The target is a bacterial DUF86 domain-containing protein.

Target sequence: MINKTLIKDRLVLLDNYLDALRSLASLPKNAFMSDKRNAAATESFLRRSLEAIFDIGRHILAKSGRMDMAAEYKAIAKGLEDIGVVDTALSEKLVQMAGYRNRLVHMYGIISDEELYDIITTELGDIREFIAAIKEYIN

Starting antibody Fv, numbered sequentially along each chain: VH: DVQLQESGPSLVKPSQTLSLTCSVTGDSITNDRWSWIRKFPGNRLEYMGYVDTNGNTYYNPSLKSRISITRDTSKNQYYLDLNSVTTEDTATYYCANYDMEYWGQGTLVTVSA VL: DIVLTQSPATLSVTPGNSVSLSCRASQSVKVWVHWYQQKSHESPRLLIKAASRLQSGIPSRFSGSGSGTDFTLSINSVETEDFGMYFCQQAKNYNRTFGGGTKLEIK

Co-folded model of the target and the binder:
Amino acid sequence: MINKTLIKDRLVLLDNYLDALRSLASLPKNAFMSDKRNAAATESFLRRSLEAIFDIGRHILAKSGRMDMAAEYKAIAKGLEDIGVVDTALSEKLVQMAGYRNRLVHMYGIISDEELYDIITTELGDIREFIAAIKEYIN
Amino acid sequence: DVQLQESGPSLVKPSQTLSLTCSVTGDSITNDRWSWIRKFPGNRLEYMGYVDTNGNTYYNPSLKSRISITRDTSKNQYYLDLNSVTTEDTATYYCANYDMEYWGQGTLVTVSA
Amino acid sequence: DIVLTQSPATLSVTPGNSVSLSCRASQSVKVWVHWYQQKSHESPRLLIKAASRLQSGIPSRFSGSGSGTDFTLSINSVETEDFGMYFCQQAKNYNRTFGGGTKLEIK
Repeated sequence: MINKTLIKDRLVLLDNYLDALRSLASLPKNAFMSDKRNAAATESFLRRSLEAIFDIGRHILAKSGRMDMAAEYKAIAKGLEDIGVVDTALSEKLVQMAGYRNRLVHMYGIISDEELYDIITTELGDIREFIAAIKEYIN
Repeated sequence: DVQLQESGPSLVKPSQTLSLTCSVTGDSITNDRWSWIRKFPGNRLEYMGYVDTNGNTYYNPSLKSRISITRDTSKNQYYLDLNSVTTEDTATYYCANYDMEYWGQGTLVTVSA
Repeated sequence: DIVLTQSPATLSVTPGNSVSLSCRASQSVKVWVHWYQQKSHESPRLLIKAASRLQSGIPSRFSGSGSGTDFTLSINSVETEDFGMYFCQQAKNYNRTFGGGTKLEIK
């Protein structure tokens, strides 16, 4: 059966990463760009957030008898939609997140500091929507 | 507890813009997606659209470009504007969160000359 | 648009009997149908999410089933407080259309 304690522990981590990302996003663009440590921290927290998201998704699919959709991140997004965890709108956002995670893992200039700033100032709500969907599902 | 309340005029003339406010207490509007729904005479419900946690909007195609949903995170409010109204827009208007766990009490808006 | 057809339009029942309300979608919505109750002069009340997930505070005599295009709300042993309007809604896509409703009334 679904391990609710494991999922809740992962959601606490995700909330913590989200708070750190919000703090970085609160910086004016000039301040963010002036210190390379801001981009490095953003990259780390964003990557960890995406890994936690897909770890939660994989666990739910495995315990729901859908291991056939747990092999890659894009399949996880669609599988969660199929079983009623996330709607189509959020599923499409998760597919985009899978793309970001792949780019973050394969470094060396794939995502610029400016793109990192754009992501955390315009897209963090997607992470919040995922957290809300999981909390509702395991309730 | 999260609570929602609609406010705005109860009477709007044809061709004008219907403007409503939803005031949210008990949580920040940045933590959820927020919807407008209306109920016509005869008990027909219509989903009008929502604003997501990033501020992006998604509208019922039947309302085309007449509808605008906006929010003011500093006031913890979100808004409905419906342009060029006709008598067919007479309905009870509800605000609700996206999951529709929390609803306002509804406000009747009559469109009449 | 995904059209939801609810049947019957009106269902008369004696308290204590069980009923089933039907919602049919014009195309597959997977499990993404929600059910609402609306009593006179009240706001709608969410009963069931995603076909079968009973919401907190909703009596266990309510249950939901279905996937794809055919969905059912069941009420076992209807109580007098259950009379009113019932709506299904698809939430598969952002244009979250409602069915036309079923009125549950005393026989």

All structures and binding effects described here are computed, and none has been measured.

## Variant 1

Light-chain Lys92Tyr looks neutral for predicted binding, and the starting design remains the template. This CDR-L3 residue gives up its salt bridge to target Glu81 and its side-chain hydrogen bond to target Thr88, while its backbone still bonds to Thr88. A positive charge here appears dispensable.

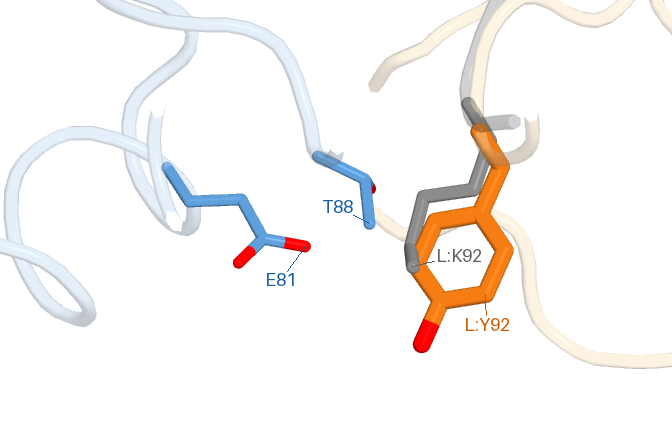
Light-chain Lys92Tyr near target Glu81 and Thr88, with the old side chain gray, the new one orange and target residues blue. The close-ups each come from a single predicted structure, whose polar contacts are dashed; the text follows the consensus of the predictions, so the two can differ.

## Variant 2

As a result of light-chain Lys49Leu + Gln55Asn, predicted affinity falls, and the template is kept. Leucine at framework position 49 still packs against target Glu136 but cannot pair with its charge, and the shorter Asn55 loses a marginal contact with it. Light-chain Arg53 also loses its salt bridge to Glu136, so the carboxylate may be left poorly compensated.

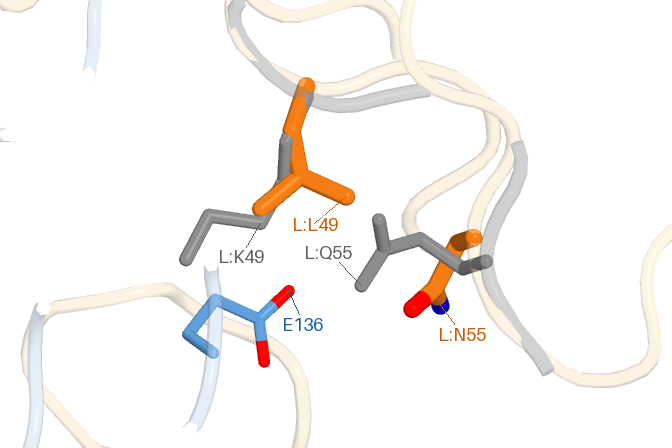
Light-chain Lys49Leu + Gln55Asn beside target Glu136.

## Variant 3

If heavy-chain Asp52Phe + light-chain Lys49Arg + Arg53Ser is introduced, binding is predicted to be severely impaired, and the template stands. No reliable complex emerges, leaving only the former contacts to interpret. Phenylalanine cannot reproduce the salt bridge from heavy-chain Asp52 to target Lys93. Serine lacks the charge and reach with which light-chain Arg53 engages target Glu136, Tyr137 and the Gly84 backbone.

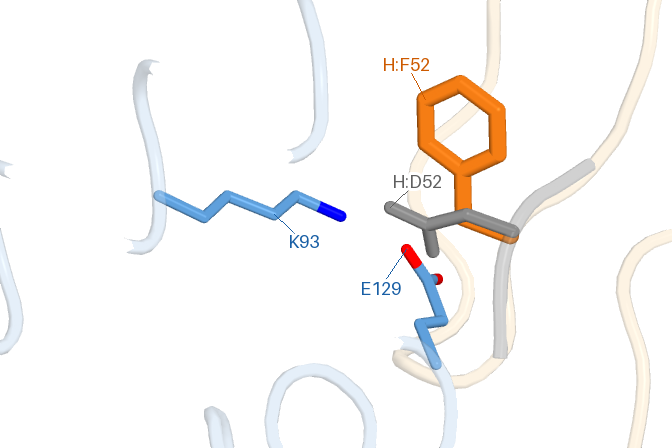
Heavy-chain Asp52Phe laid onto the template's pose, with target Lys93 and Glu129.

## Variant 4

With heavy-chain Asp52Leu + Tyr58Trp + light-chain Trp32Phe, the antibody is expected to bind far less avidly, so none is retained. The binding mode is uncertain. Leucine removes the charge facing target Lys93, and Trp58 adds bulk nearby. Light-chain Trp32 lies along target residues Gly84 to Asp87 and hydrogen-bonds to the Glu81 backbone, which phenylalanine cannot do. Any of these changes could be responsible.

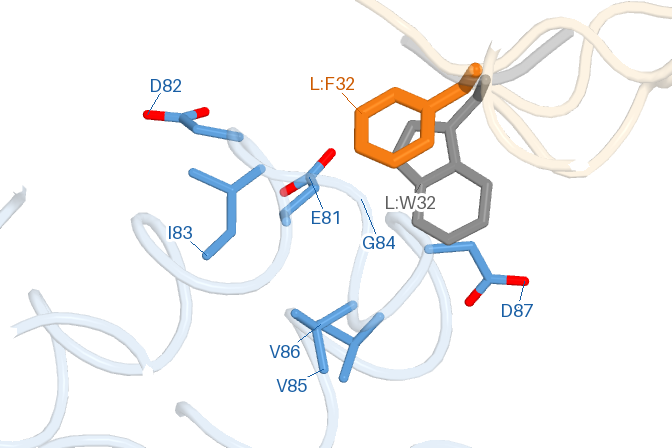
Light-chain Trp32Phe laid onto the template's pose, with target Glu81 through Asp87.

## Variant 5

For heavy-chain Asn31Thr + Tyr50Val + light-chain Lys92Arg, we expect weaker binding than the template's, and the variant is dropped. Arg92 preserves the interactions with target Glu81 and Thr88 and adds a backbone hydrogen bond to the latter. Thr31 packs against target Arg128, while Val50 loses only a glancing contact with target Ala89. These contacts do not explain the decline.

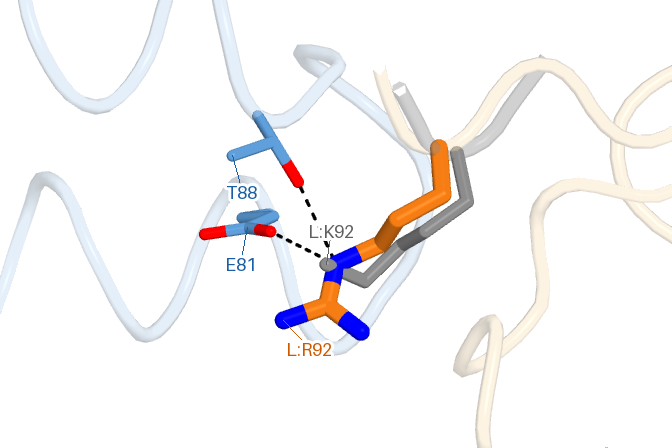
Light-chain Lys92Arg with target Glu81 and Thr88.

## Variant 6

After heavy-chain Arg33Phe + light-chain Val31Ser + Arg53Lys, the modelled interface is much less stable, and the template is unchanged. The antibody cannot be placed with confidence. In the template, Arg33 of CDR-H1 bridges target Asp87 and Glu129, an acidic pair poorly suited to phenylalanine. That loss is a plausible cause, although the accompanying substitutions prevent attribution.

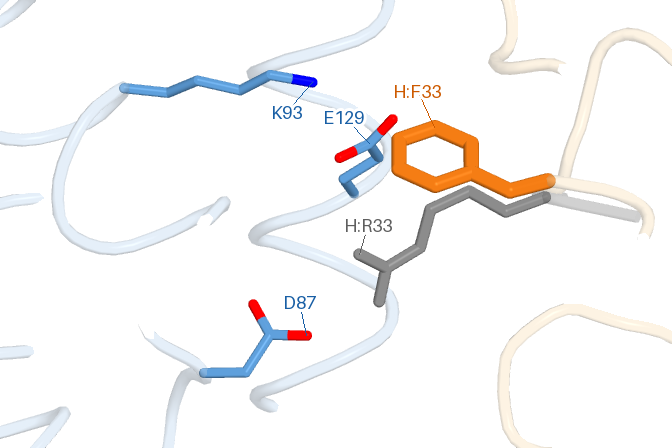
Heavy-chain Arg33Phe laid onto the template's pose, with target Asp87, Lys93 and Glu129.

## Variant 7

The light-chain Val31Asn + Trp32His + Arg53Leu mutant looks like a large step backward in predicted binding and is set aside. Its pose is unresolved. All three original residues lie near target Gly84. Asparagine makes position 31 polar, histidine offers the target loop a smaller ring, and leucine forfeits the hydrogen bond to Gly84 and the salt bridge to target Glu136.

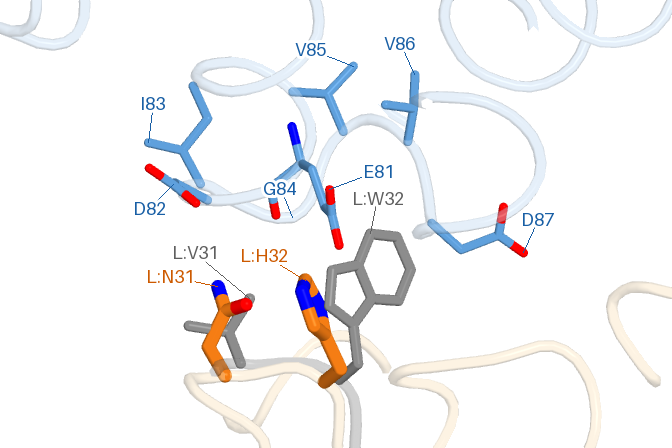
Light-chain Trp32His + Val31Asn laid onto the template's pose, with target Glu81 through Asp87.

## Variant 8

As a result of heavy-chain Thr53Asn + Tyr98Arg + Glu101Asp, computed affinity is reduced, and the template is kept. Thr53 of CDR-H2 sits against target Gly125 and Glu129, where asparagine may fit poorly. Arginine might seem a good replacement for Tyr98, which hydrogen-bonds to target Asp87, but the model is too uncertain to establish any new contact.

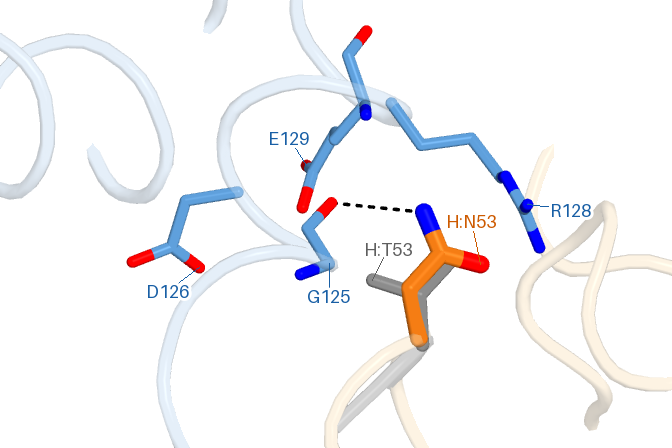
Heavy-chain Thr53Asn with target Gly125, Asp126, Arg128 and Glu129.

## Variant 9

If light-chain Val31Ala is introduced alone, the prediction is a severe impairment, so valine stays. No dependable pose is found, although Val31 only grazes target Asp82, Ile83 and Gly84. Its branched side chain may support the shape of CDR-L1 or fill a small space at the interface. Loss of this valine could also contribute in variants 6 and 7.

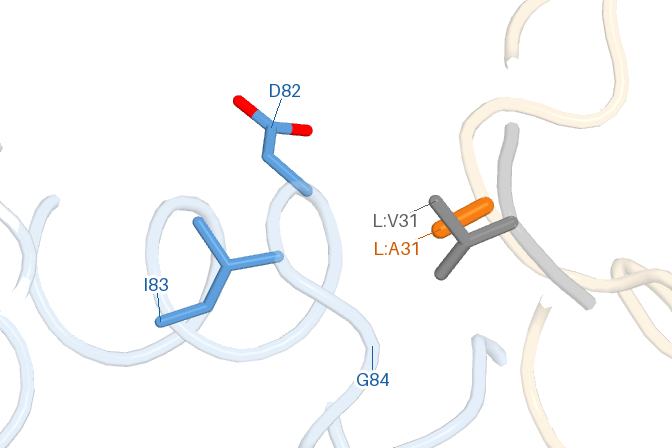
Light-chain Val31Ala with target Asp82, Ile83 and Gly84.

## Variant 10

With light-chain Lys92His + Tyr94Gln, the antibody is predicted to bind more avidly, and this variant becomes the template. Like tyrosine in variant 1, His92 keeps only the backbone hydrogen bond to target Thr88. Gln94 packs against target Ala89, whereas Tyr94 has no persistent target contact. The new packing may help, but neither substitution is tested alone.

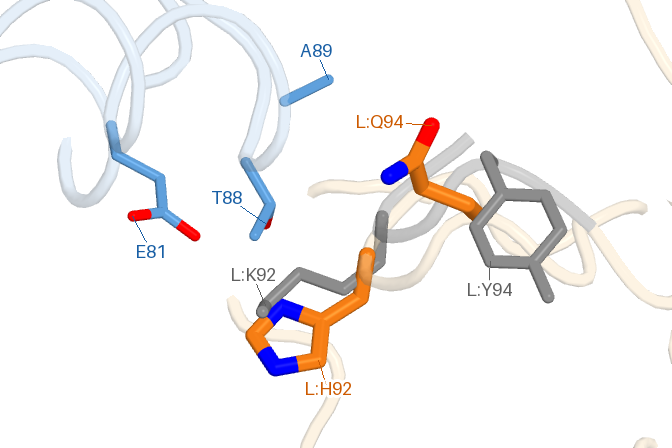
Light-chain Lys92His + Tyr94Gln with target Glu81, Thr88 and Ala89.

## Variant 11

For heavy-chain Tyr50Phe + Asp52Glu + light-chain Arg53Phe, expected binding is far weaker than the template's, and the variant is discarded. No convincing docked structure results. Phe50 lacks only a hydroxyl, and Glu52 extends a negative charge already close to target Glu129. Phe53 can neither bond to the target Gly84 backbone nor pair with Glu136. The effects cannot be separated.

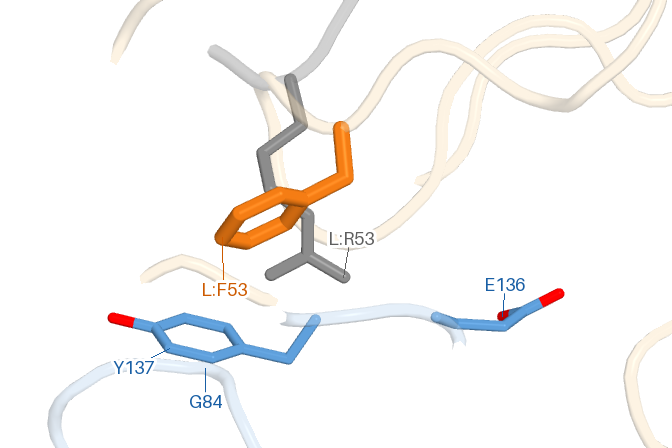
Light-chain Arg53Phe with target Gly84, Glu136 and Tyr137.

## Variant 12

After heavy-chain Thr53Ala, the modelled interface is more stable, and the substitution is carried forward. Alanine gives up the hydroxyl's hydrogen bonds to target Gly125 and Glu129, yet still packs on both and keeps the backbone bond to Glu129. A small side chain may seat better against this helix, consistent with the result for the larger asparagine in variant 8. Elsewhere, light-chain Arg53 regains packing on target Tyr137, and heavy-chain Glu101 approaches the like-charged target Glu136.

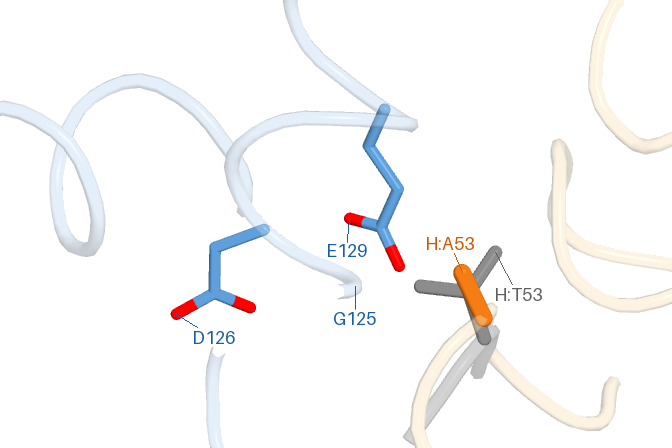
Heavy-chain Thr53Ala with target Gly125, Asp126 and Glu129.

## Variant 13

The heavy-chain Tyr98Gly + Met100Gly + light-chain Trp32Gln mutant looks like an improvement in predicted binding and replaces the template. Gly98 abandons the contact with target Asp87, and position 100 makes no lasting contact before or after. Gln32 trades broad aromatic packing for hydrogen bonds to the target backbone at Glu81 and Val86, still resting against Asp87.

Light-chain Ala50 now packs on target Gly84 and light-chain Gln55 bonds to target Glu136, although Gln94 leaves target Ala89 and heavy-chain Arg33 nears the like-charged target Lys93. Removing bulk may let the antibody settle differently, but the credit belongs to the set.

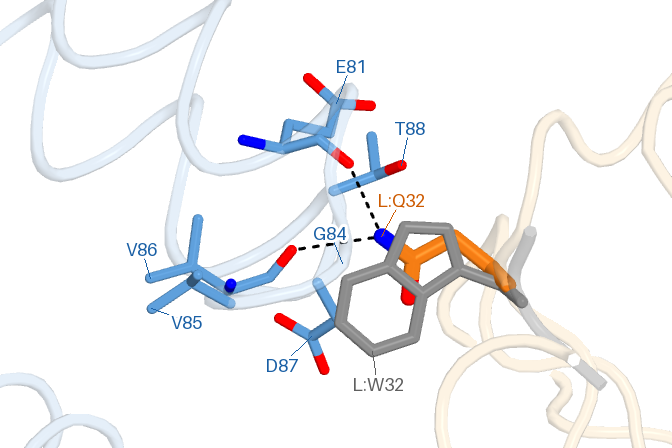
Light-chain Trp32Gln with target Glu81 and Gly84 through Thr88.

## Variant 14

As a result of heavy-chain Asp99Ser + Glu101Arg + light-chain Gln55Met, predicted affinity rises, and all three are adopted. Ser99 newly packs against target Glu136, and Met55 replaces a hydrogen bond to that residue with packing. Arg101, like the glutamate before it, only brushes Glu136, and light-chain Lys49 loses its salt bridge there. Removing negative charge from CDR-H3 plausibly eases repulsion from this acidic surface.

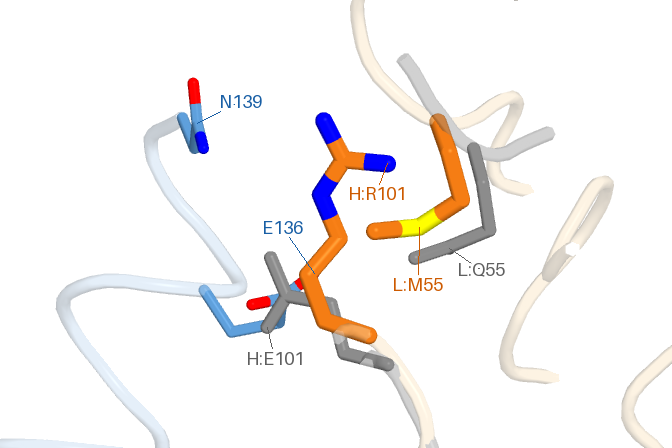
Heavy-chain Glu101Arg + light-chain Gln55Met with target Glu136 and Asn139.

## Resulting design

Variant 14 is the best design overall, with a confidently modelled interface and far better predicted binding than the start. It combines the substitutions of variants 10, 12, 13 and 14.

Its sequence: VH: DVQLQESGPSLVKPSQTLSLTCSVTGDSITNDRWSWIRKFPGNRLEYMGYVDANGNTYYNPSLKSRISITRDTSKNQYYLDLNSVTTEDTATYYCANGSGRYWGQGTLVTVSA VL: DIVLTQSPATLSVTPGNSVSLSCRASQSVKVQVHWYQQKSHESPRLLIKAASRLMSGIPSRFSGSGSGTDFTLSINSVETEDFGMYFCQQAHNQNRTFGGGTKLEIK

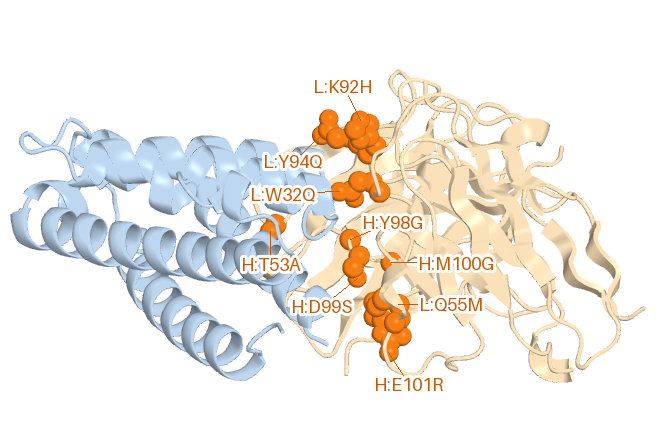
The whole final complex, with the target pale blue, the antibody pale orange and side chains that differ from the start as orange spheres.

The predictions favor positive charge opposite several of the target's acidic residues: heavy-chain Arg33 pairs with Asp87 and Glu129, and light-chain Lys30 with Asp82. The target helix around Gly125 suits a small residue at heavy-chain position 53, beside Asn54, which hydrogen-bonds to target Gly125 and Asp126.

Along target residues 81 to 88, the models favor light-chain Val31 against Ile83, Ala50 against Gly84 and a backbone-bonding side chain such as Gln32. Light-chain position 92 bonds to target Thr88 through its backbone and needs no charge. Target Glu136 is best accommodated by packing from heavy-chain Ser99 and light-chain Lys49 and Met55, alongside a less bulky, less acidic CDR-H3.

The clearest change to avoid is shrinking light-chain Val31. Replacing heavy-chain Arg33 or Asp52, or light-chain Arg53, which ends up against target Tyr137, also accompanies large predicted losses, though only ever in combination with other substitutions.